# Exploring a minibinder's interface with a DUF4304 protein

The target was a DUF4304 domain-containing protein from Bacillales.

Target sequence: MRWSKLKQMAEGLLCESLKGRVHYQAIIHRKSHDQTSSFRVTFDGKEIGWASDIPYAMELNRRSDDLRDERQLNPFPWHLHWRELELSEDYKAYHRAYEDTETEMIADEVFPAWDVKELLFDYVHMPFEEAIVHEHPFVRAISLFDRRFGKRRLAEIDSEKESGLVKAFYEIRIEADSKE

Starting minibinder: MMTYEQILEMLSEEDAEKFKKAFEEFLKTKDYLDFFLKIKKIGPDKDNKILFKNGVRLVALYP

Predicted complex (target, then binder):
Amino acid sequence: MRWSKLKQMAEGLLCESLKGRVHYQAIIHRKSHDQTSSFRVTFDGKEIGWASDIPYAMELNRRSDDLRDERQLNPFPWHLHWRELELSEDYKAYHRAYEDTETEMIADEVFPAWDVKELLFDYVHMPFEEAIVHEHPFVRAISLFDRRFGKRRLAEIDSEKESGLVKAFYEIRIEADSKE
Amino acid sequence: MMTYEQILEMLSEEDAEKFKKAFEEFLKTKDYLDFFLKIKKIGPDKDNKILFKNGVRLVALYP
């Protein structure tokens, strides 16, 4: 699917109070100064969410390195052939540290643009009921801007129990709806 | 997740050599930014999307 069509579909799901005020932007850079690809969500011209590939990559590797030191892992088994590598307990421990780091990054809302663009594609094709309880906070957050999220259901959300992107987007939606 | 060998196998011979050189330099310098900037330029866009994602994951496993 071309980006322009995905953007149109995603912005087409916006509720009336946010239509024309929330925009999704994807930028692919391979020849720019920093060469990073990025994704942004804007509200009235202000950036309210973003993801960037190279900053994500740098942070992922920094955290992974720290976690491996903290866990005092044995040296990586460089001597193993790749078919033997997947059976090594030392390799599995490095892989677990990487997976735990990836999970922590999502929880801290540090995202790569490649994931967020794929999640946006999934969002426009998934049942709405899946979006509002999705495991990824980006999907749950943008679902709060959806016209299918009715006022009765929005009123049931306890915003004091929410945090991060979900809380921020909830507050944007509620304020926008209140001024209509 | 792709292994080092799987990454090399998906690339053309020329692009695989570029990736191999970038990775071997990374192992000597541990310069993550330099590595990411080099591999971001390798191959056509369709190959690079897969390459970059897996290259980032690769160096997160190989300290």

Every structure and binding outcome described here was predicted by computation, not measured.

Design 1. The first replacement, p.Pro63Met, changed the binder's last residue, which rested against target Phe76 and Tyr94. The result was inferior by the score, so the starting sequence remained the working design. Met63 made a backbone hydrogen bond to target Arg68 but left both aromatic rings, suggesting that compact proline fitted them better.

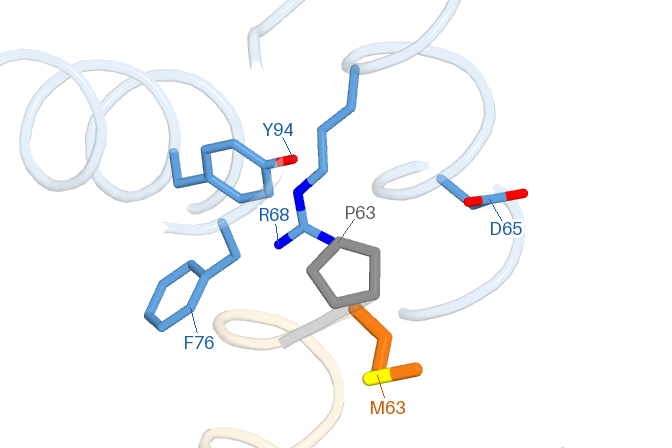
The p.Pro63Met site with target Arg68, Phe76 and Tyr94, showing the old side chain in gray, the new one in orange and target residues in blue. Dashes in these pictures mark polar contacts in a single prediction; the description keeps to bonds found in a majority of the models.

Design 2. In the binder's third helix, p.Tyr32Leu replaced a ring that lay against target Met58 and Asn61. The score was about level, and the replacement was not kept. Leucine reached the same residues, so an aromatic ring appeared unnecessary here.

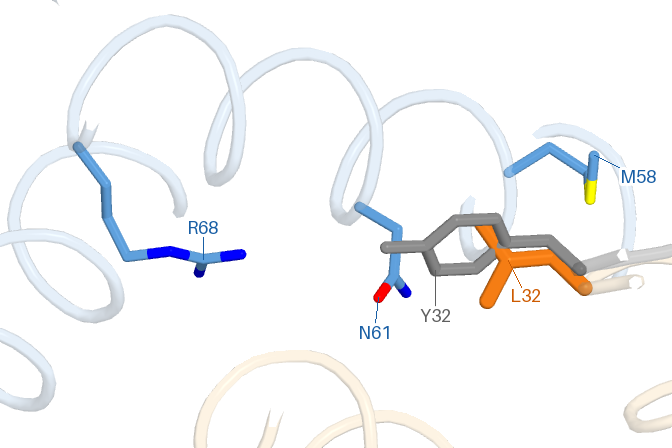
The p.Tyr32Leu site with target Met58, Asn61 and Arg68.

Design 3. At the end of that helix, p.Lys41Asn changed a residue that touched target Gln35 and made a backbone hydrogen bond to target Arg30. This design was far inferior by the score. Asn41 only grazed Arg30, and neighboring binder Ile42 lost its own backbone bond to that arginine. The shorter side chain may have unsettled the turn leading out of the helix.

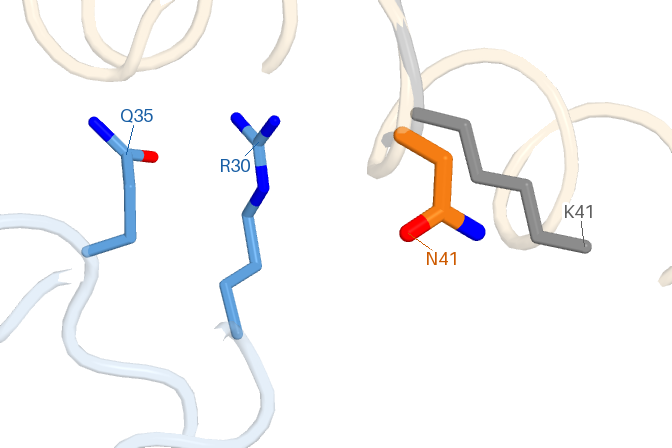
The p.Lys41Asn site with target Arg30 and Gln35.

Design 4. Here p.Tyr32Asn altered the contact with target Met58 and Asn61, while p.Lys53Phe, in the fourth helix, altered one with target Trp114. By the score, the pair was far inferior. The binder could not be placed reliably, leaving no trustworthy contacts to show which replacement was responsible.

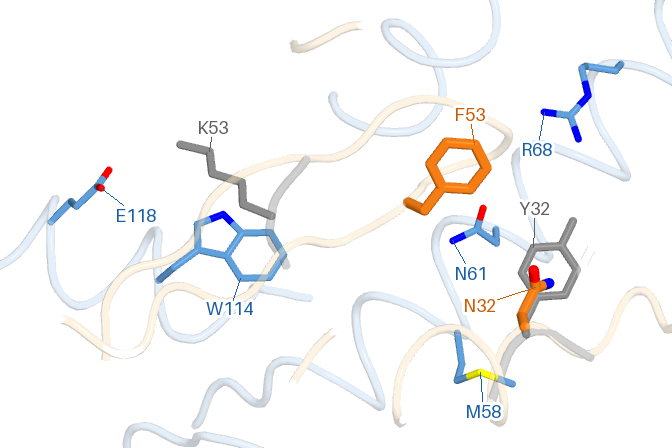
The p.Tyr32Asn and p.Lys53Phe variant overlaid on the earlier pose, with target Met58, Asn61 and Trp114.

Design 5. With p.Lys41Gln, the lysine beside target Arg30 and Gln35 became a neutral amide. The variant proved inferior by the score. Gln41 kept the backbone bond to Arg30 but lost Gln35, while binder Met1 met target His95. Glutamine's extra carbon may have preserved the turn better than asparagine did, without fully standing in for lysine.

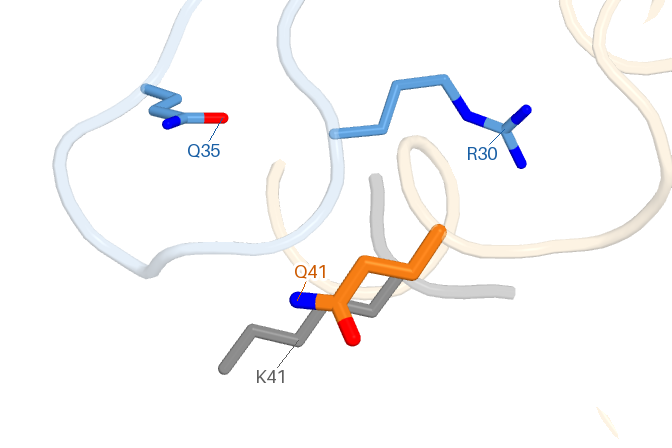
The p.Lys41Gln site with target Arg30 and Gln35.

Design 6. The replacements p.Leu37Tyr and p.Arg57Asn came together. Leu37, in the third helix, touched target Gln35; Arg57, in the fourth, lay against target Tyr98, hydrogen-bonded to it and formed a salt bridge with target Glu102. The combination was far inferior by the score, and no dependable binding arrangement emerged. Losing arginine's reach and charge was a plausible cause, but so was the added bulk at position 37.

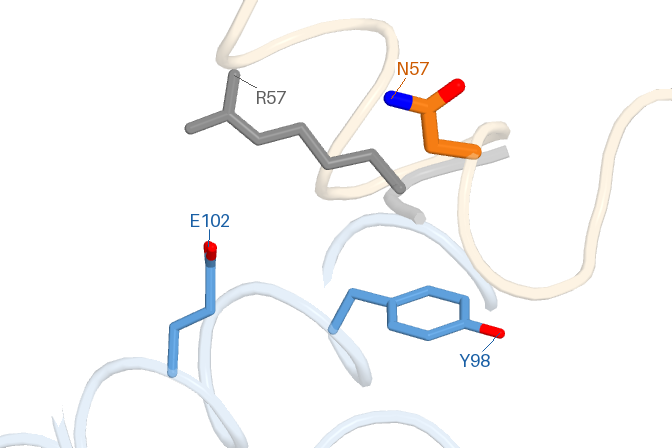
The p.Arg57Asn site with target Tyr98 and Glu102.

Design 7. This design combined p.Tyr32Lys, beside target Met58 and Asn61, with p.Ala60Ser in the fourth helix. Ala60 touched target Leu60 and Tyr98 and made backbone hydrogen bonds to target Asn61 and Arg68. The pair was superior by the score and became the working design. Lys32 hydrogen-bonded to Asn61, while Ser60 kept the backbone bonds and the Tyr98 contact. Elsewhere, binder Met1 and Leu37 gained contacts with target His95 and Ile54, respectively, and binder Arg57 lost its hydrogen bond to Tyr98. Polar side chains may have suited the surroundings of Asn61, though neither replacement could be credited alone.

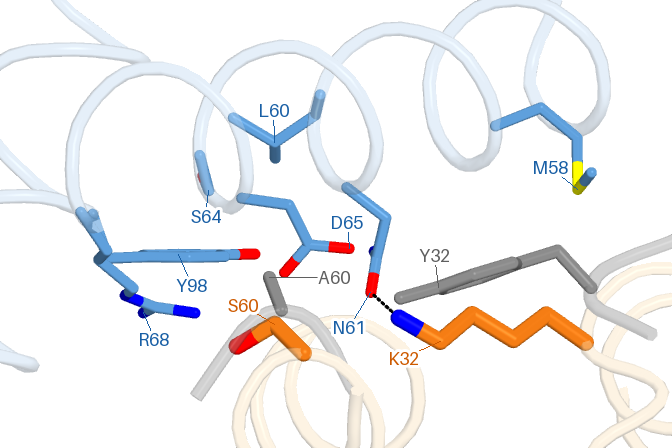
The p.Ala60Ser and p.Tyr32Lys sites with target Met58, Leu60, Asn61, Arg68 and Tyr98.

Design 8. In the binder's tail, p.Tyr62Glu replaced a ring that leaned on target Trp78. The outcome was far inferior by the score. Glutamate hardly reached the tryptophan, and its charged end was probably a poor substitute for a broad aromatic surface.

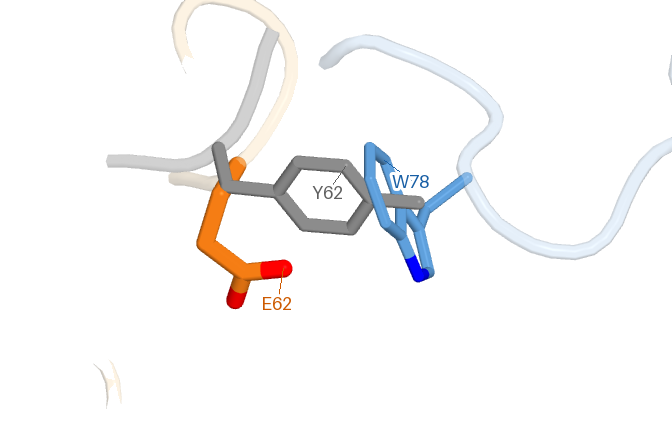
The p.Tyr62Glu site with target Trp78.

Design 9. Next, p.Lys32Pro changed the lysine that hydrogen-bonded to target Asn61, and p.Phe52Trp enlarged a fourth-helix ring seated among target Asp53, Ile54, Ala57 and Trp114. Together they were far inferior by the score. Pro32 touched target Met58 and Asn61 without the hydrogen bond, and Trp52 kept the same neighbors. The lost bond or a cramped fit for the larger ring could have contributed, but the contacts did not settle it.

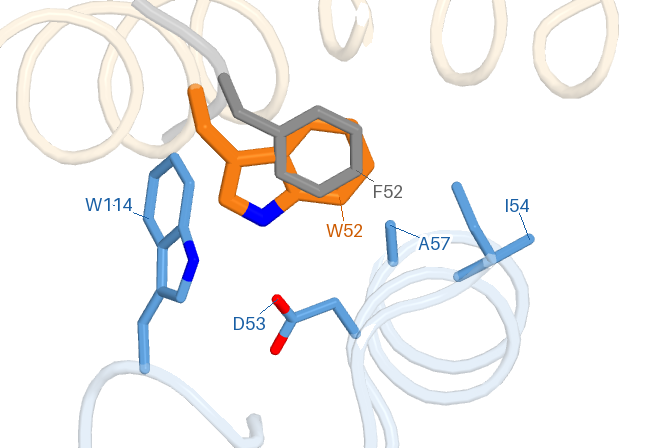
The p.Phe52Trp site with target Asp53, Ile54, Ala57 and Trp114.

Design 10. Threonines entered through p.Lys40Thr and p.Ser60Thr. Lys40, in the third helix, formed a salt bridge with target Asp53, while Ser60 touched target Tyr98 and made backbone bonds to target Asn61 and Arg68. The score marked this design as far inferior. Thr40 lost the salt bridge and merely brushed target Gln35 and Ile54, whereas Thr60 retained its partners. That made the missing charge pair the likelier cause, although branching at position 60 might also have strained the helix.

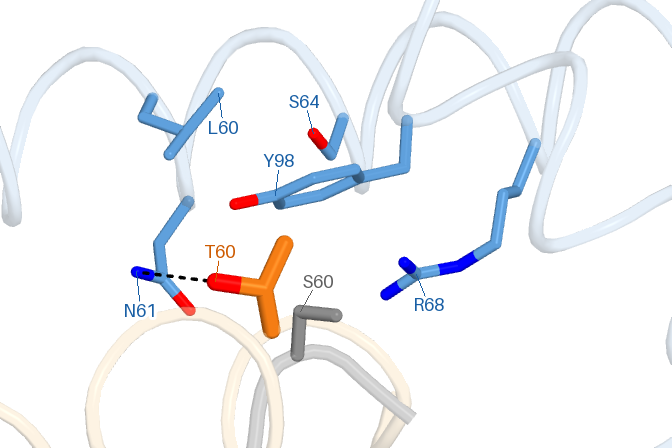
The p.Ser60Thr site with target Asn61, Arg68 and Tyr98.

Design 11. Here p.Lys41Ser shortened the side chain touching target Gln35, and p.Ser60Ala restored alanine beside target Asn61, Arg68 and Tyr98. The pair came out inferior by the score. Ser41 made a backbone hydrogen bond to target His33, while Ala60 kept Arg68 and Tyr98 but lost the Asn61 bond. Binder Lys40 gained a hydrogen bond to the backbone of target Thr36, and binder Arg57 regained its bond to Tyr98. These additions apparently did not make up for losing Lys41, Ser60 or both.

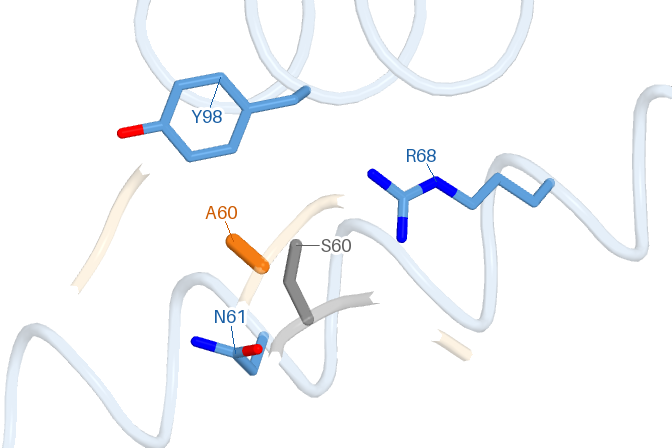
The p.Ser60Ala site with target Asn61, Arg68 and Tyr98.

Design 12. At the end of the fourth helix, p.Leu61Ile reshaped a side chain nestled against target Phe76 and Tyr94. It was inferior by the score. Isoleucine touched the same rings, so the contacts offered no explanation. Its branch sits closer to the backbone than leucine's, which may have suited the helix less well.

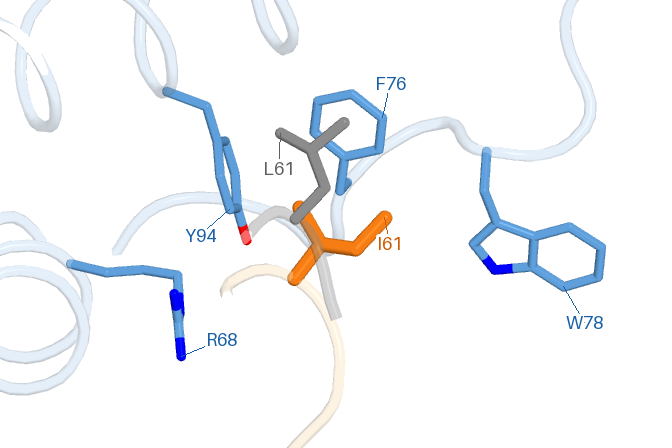
The p.Leu61Ile site with target Phe76, Trp78 and Tyr94.

Design 13. The replacement p.Leu33Val trimmed a third-helix side chain touching target Met58. The score was essentially unchanged, and the working design kept leucine. Val33 still reached Met58. Binder Lys32 shifted its packing from target Asn61 to Met58, binder Phe36 met target Ile54, and binder Lys49 formed a salt bridge with target Asp115. Small adjustments seemed to accommodate the shorter hydrophobic residue.

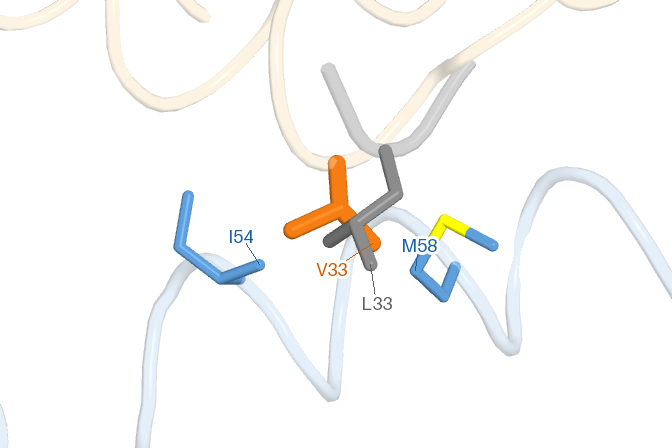
The p.Leu33Val site with target Ile54 and Met58.

Design 14. This time p.Lys32Pro, at the lysine bonded to target Asn61, accompanied p.Ile39Leu, at a third-helix position with no consistent target contact. The pair was comparable by the score and was not carried forward. Pro32 again lay against target Met58 and Asn61, and Leu39 found no lasting partner. Binder Leu27 and Phe36 gained contacts with target Trp78 and Asn61, respectively, perhaps offsetting the lost hydrogen bond. Tolerance of proline here pointed toward Trp52 as the problem in design 9, although that replacement was never tested alone.

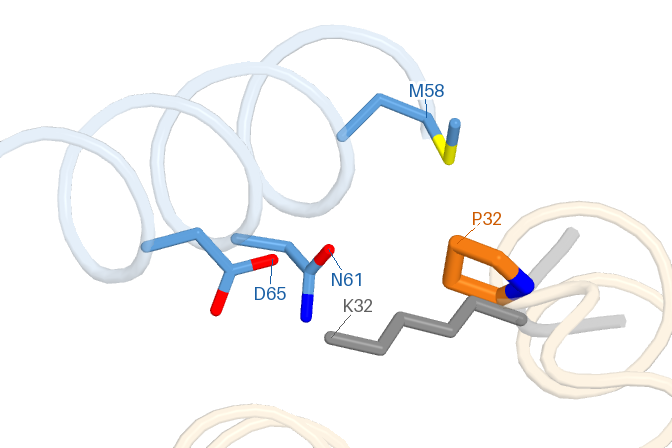
The p.Lys32Pro site with target Met58, Asn61 and Asp65.

Design 15. The binder's first residue, which touched target His95, changed through p.Met1Glu, while p.Leu37Met altered a contact with target Ile54. By the score, this design was far inferior. Glu1 had no stable partner, Met37 lay against target Ala57, and the binder shifted on the target. Binder Lys32 lost its hydrogen bond to target Asn61, and binder Lys40 its salt bridge with target Asp53. The shift probably mattered, but either replacement could have caused it.

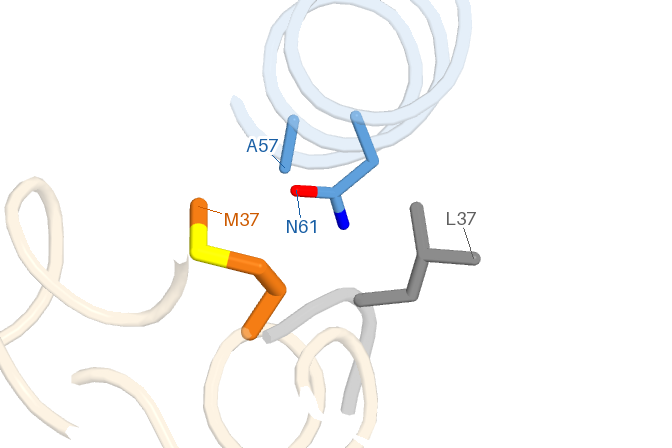
The p.Leu37Met site with target Ala57 and Asn61, the earlier binder overlaid on the new pose.

Design 16. In the third helix, p.Phe36Leu replaced a ring covering target Ala57 and Met58; in the fourth, p.Val59Ser changed a residue in faint contact with target Asn61. The result was far inferior by the score, and the binder's position became uncertain. Both replacements reduced hydrophobic bulk, which might have undermined the interface or the binder's own fold.

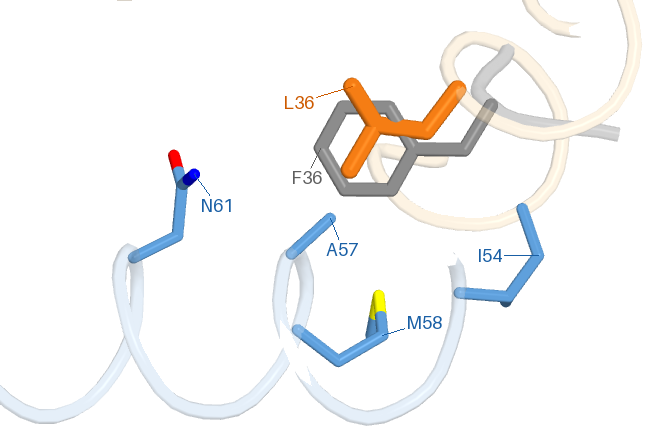
The p.Phe36Leu site overlaid on the earlier pose, with target Ile54, Ala57, Met58 and Asn61.

Design 17. The replacement p.Pro63Val changed the terminal proline, which had no persistent target contact in the working design. This variant was superior by the score and became the new working design. Val63 only skimmed target Asp65, but binder Arg57 gained a backbone hydrogen bond to target Tyr98, and binder Leu61 reached target Trp78. The benefit may have been indirect, through a better-seated helix end. Unlike methionine in design 1, valine replaced a proline that had already lost its aromatic contacts.

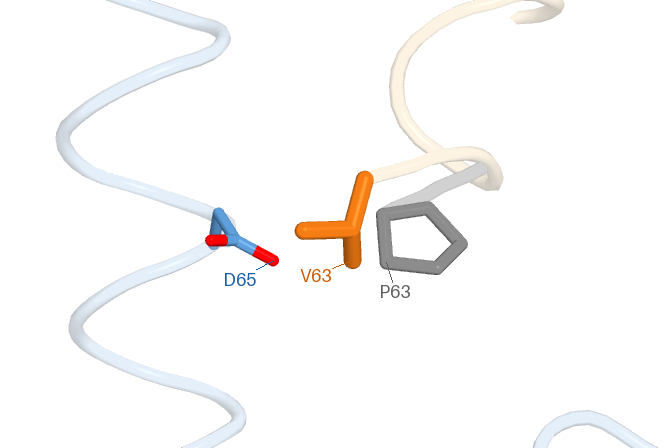
The p.Pro63Val site with target Asp65.

Design 18. In the fourth helix, p.Val56Gln replaced a residue that sat against target Ala57 and made a backbone hydrogen bond to target Asn61. It was far inferior by the score. Gln56 kept Ala57 and hydrogen-bonded to target Tyr98 instead of Asn61. Binder Lys32 gained a salt bridge with target Asp65, but binder Arg57 lost both its backbone bond to Tyr98 and its salt bridge with target Glu99. The longer, polar side chain likely disturbed a snug site and its neighbor's interactions.

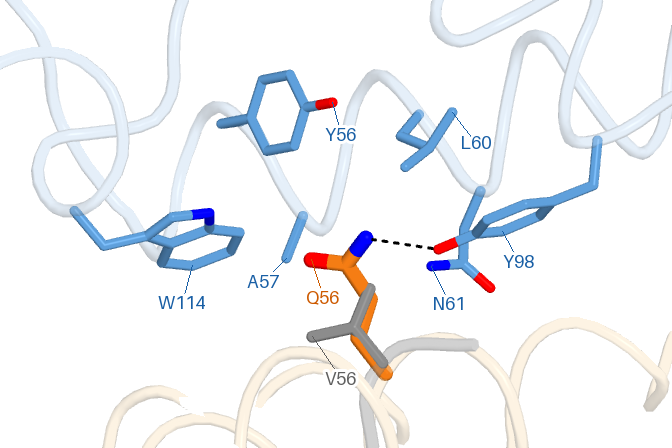
The p.Val56Gln site with target Ala57, Asn61 and Tyr98.

The best overall was design 17, carrying p.Tyr32Lys, p.Ala60Ser and p.Pro63Val. It was far superior to the starting minibinder by the score, and its interface was predicted with confidence.

Final sequence: MMTYEQILEMLSEEDAEKFKKAFEEFLKTKDKLDFFLKIKKIGPDKDNKILFKNGVRLVSLYV

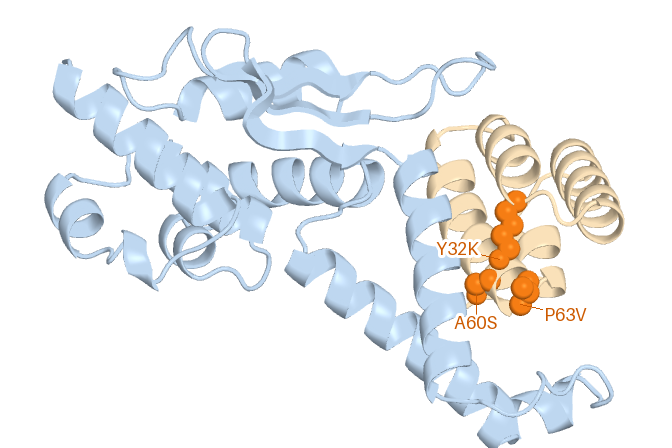
The whole final complex, with the target in pale blue, the binder in pale orange and the side chains from p.Tyr32Lys, p.Ala60Ser and p.Pro63Val as orange spheres.

Against this target, the predictions favored a closely fitted hydrophobic center. Binder Phe36, Leu37, Phe52 and Val56 together covered target Ile54, Ala57, Met58 and Trp114, with either leucine or valine acceptable at binder position 33. The target's aromatic patch of Phe76, Trp78 and Tyr94 favored leucine at binder position 61 and an aromatic ring at 62, followed in the best design by valine at 63.

Around that center, they favored long, positive side chains: binder Lys40 for target Asp53, binder Arg57 for target Tyr98 and Glu99, and binder Lys41 at the turn that held target Arg30, helped by a salt bridge from binder Asp45. Binder Lys32 and Ser60 were favored as a pair near target Asn61, although position 32 tolerated other chemistry.

The predictions argued against shortening binder Lys41 and against glutamine at 56, isoleucine at 61 or glutamate at 62. Less certainly, because the evidence came from paired replacements, they also disfavored enlarging binder Phe52, shrinking Phe36, replacing Leu37 or removing the charge of Lys40 or Arg57.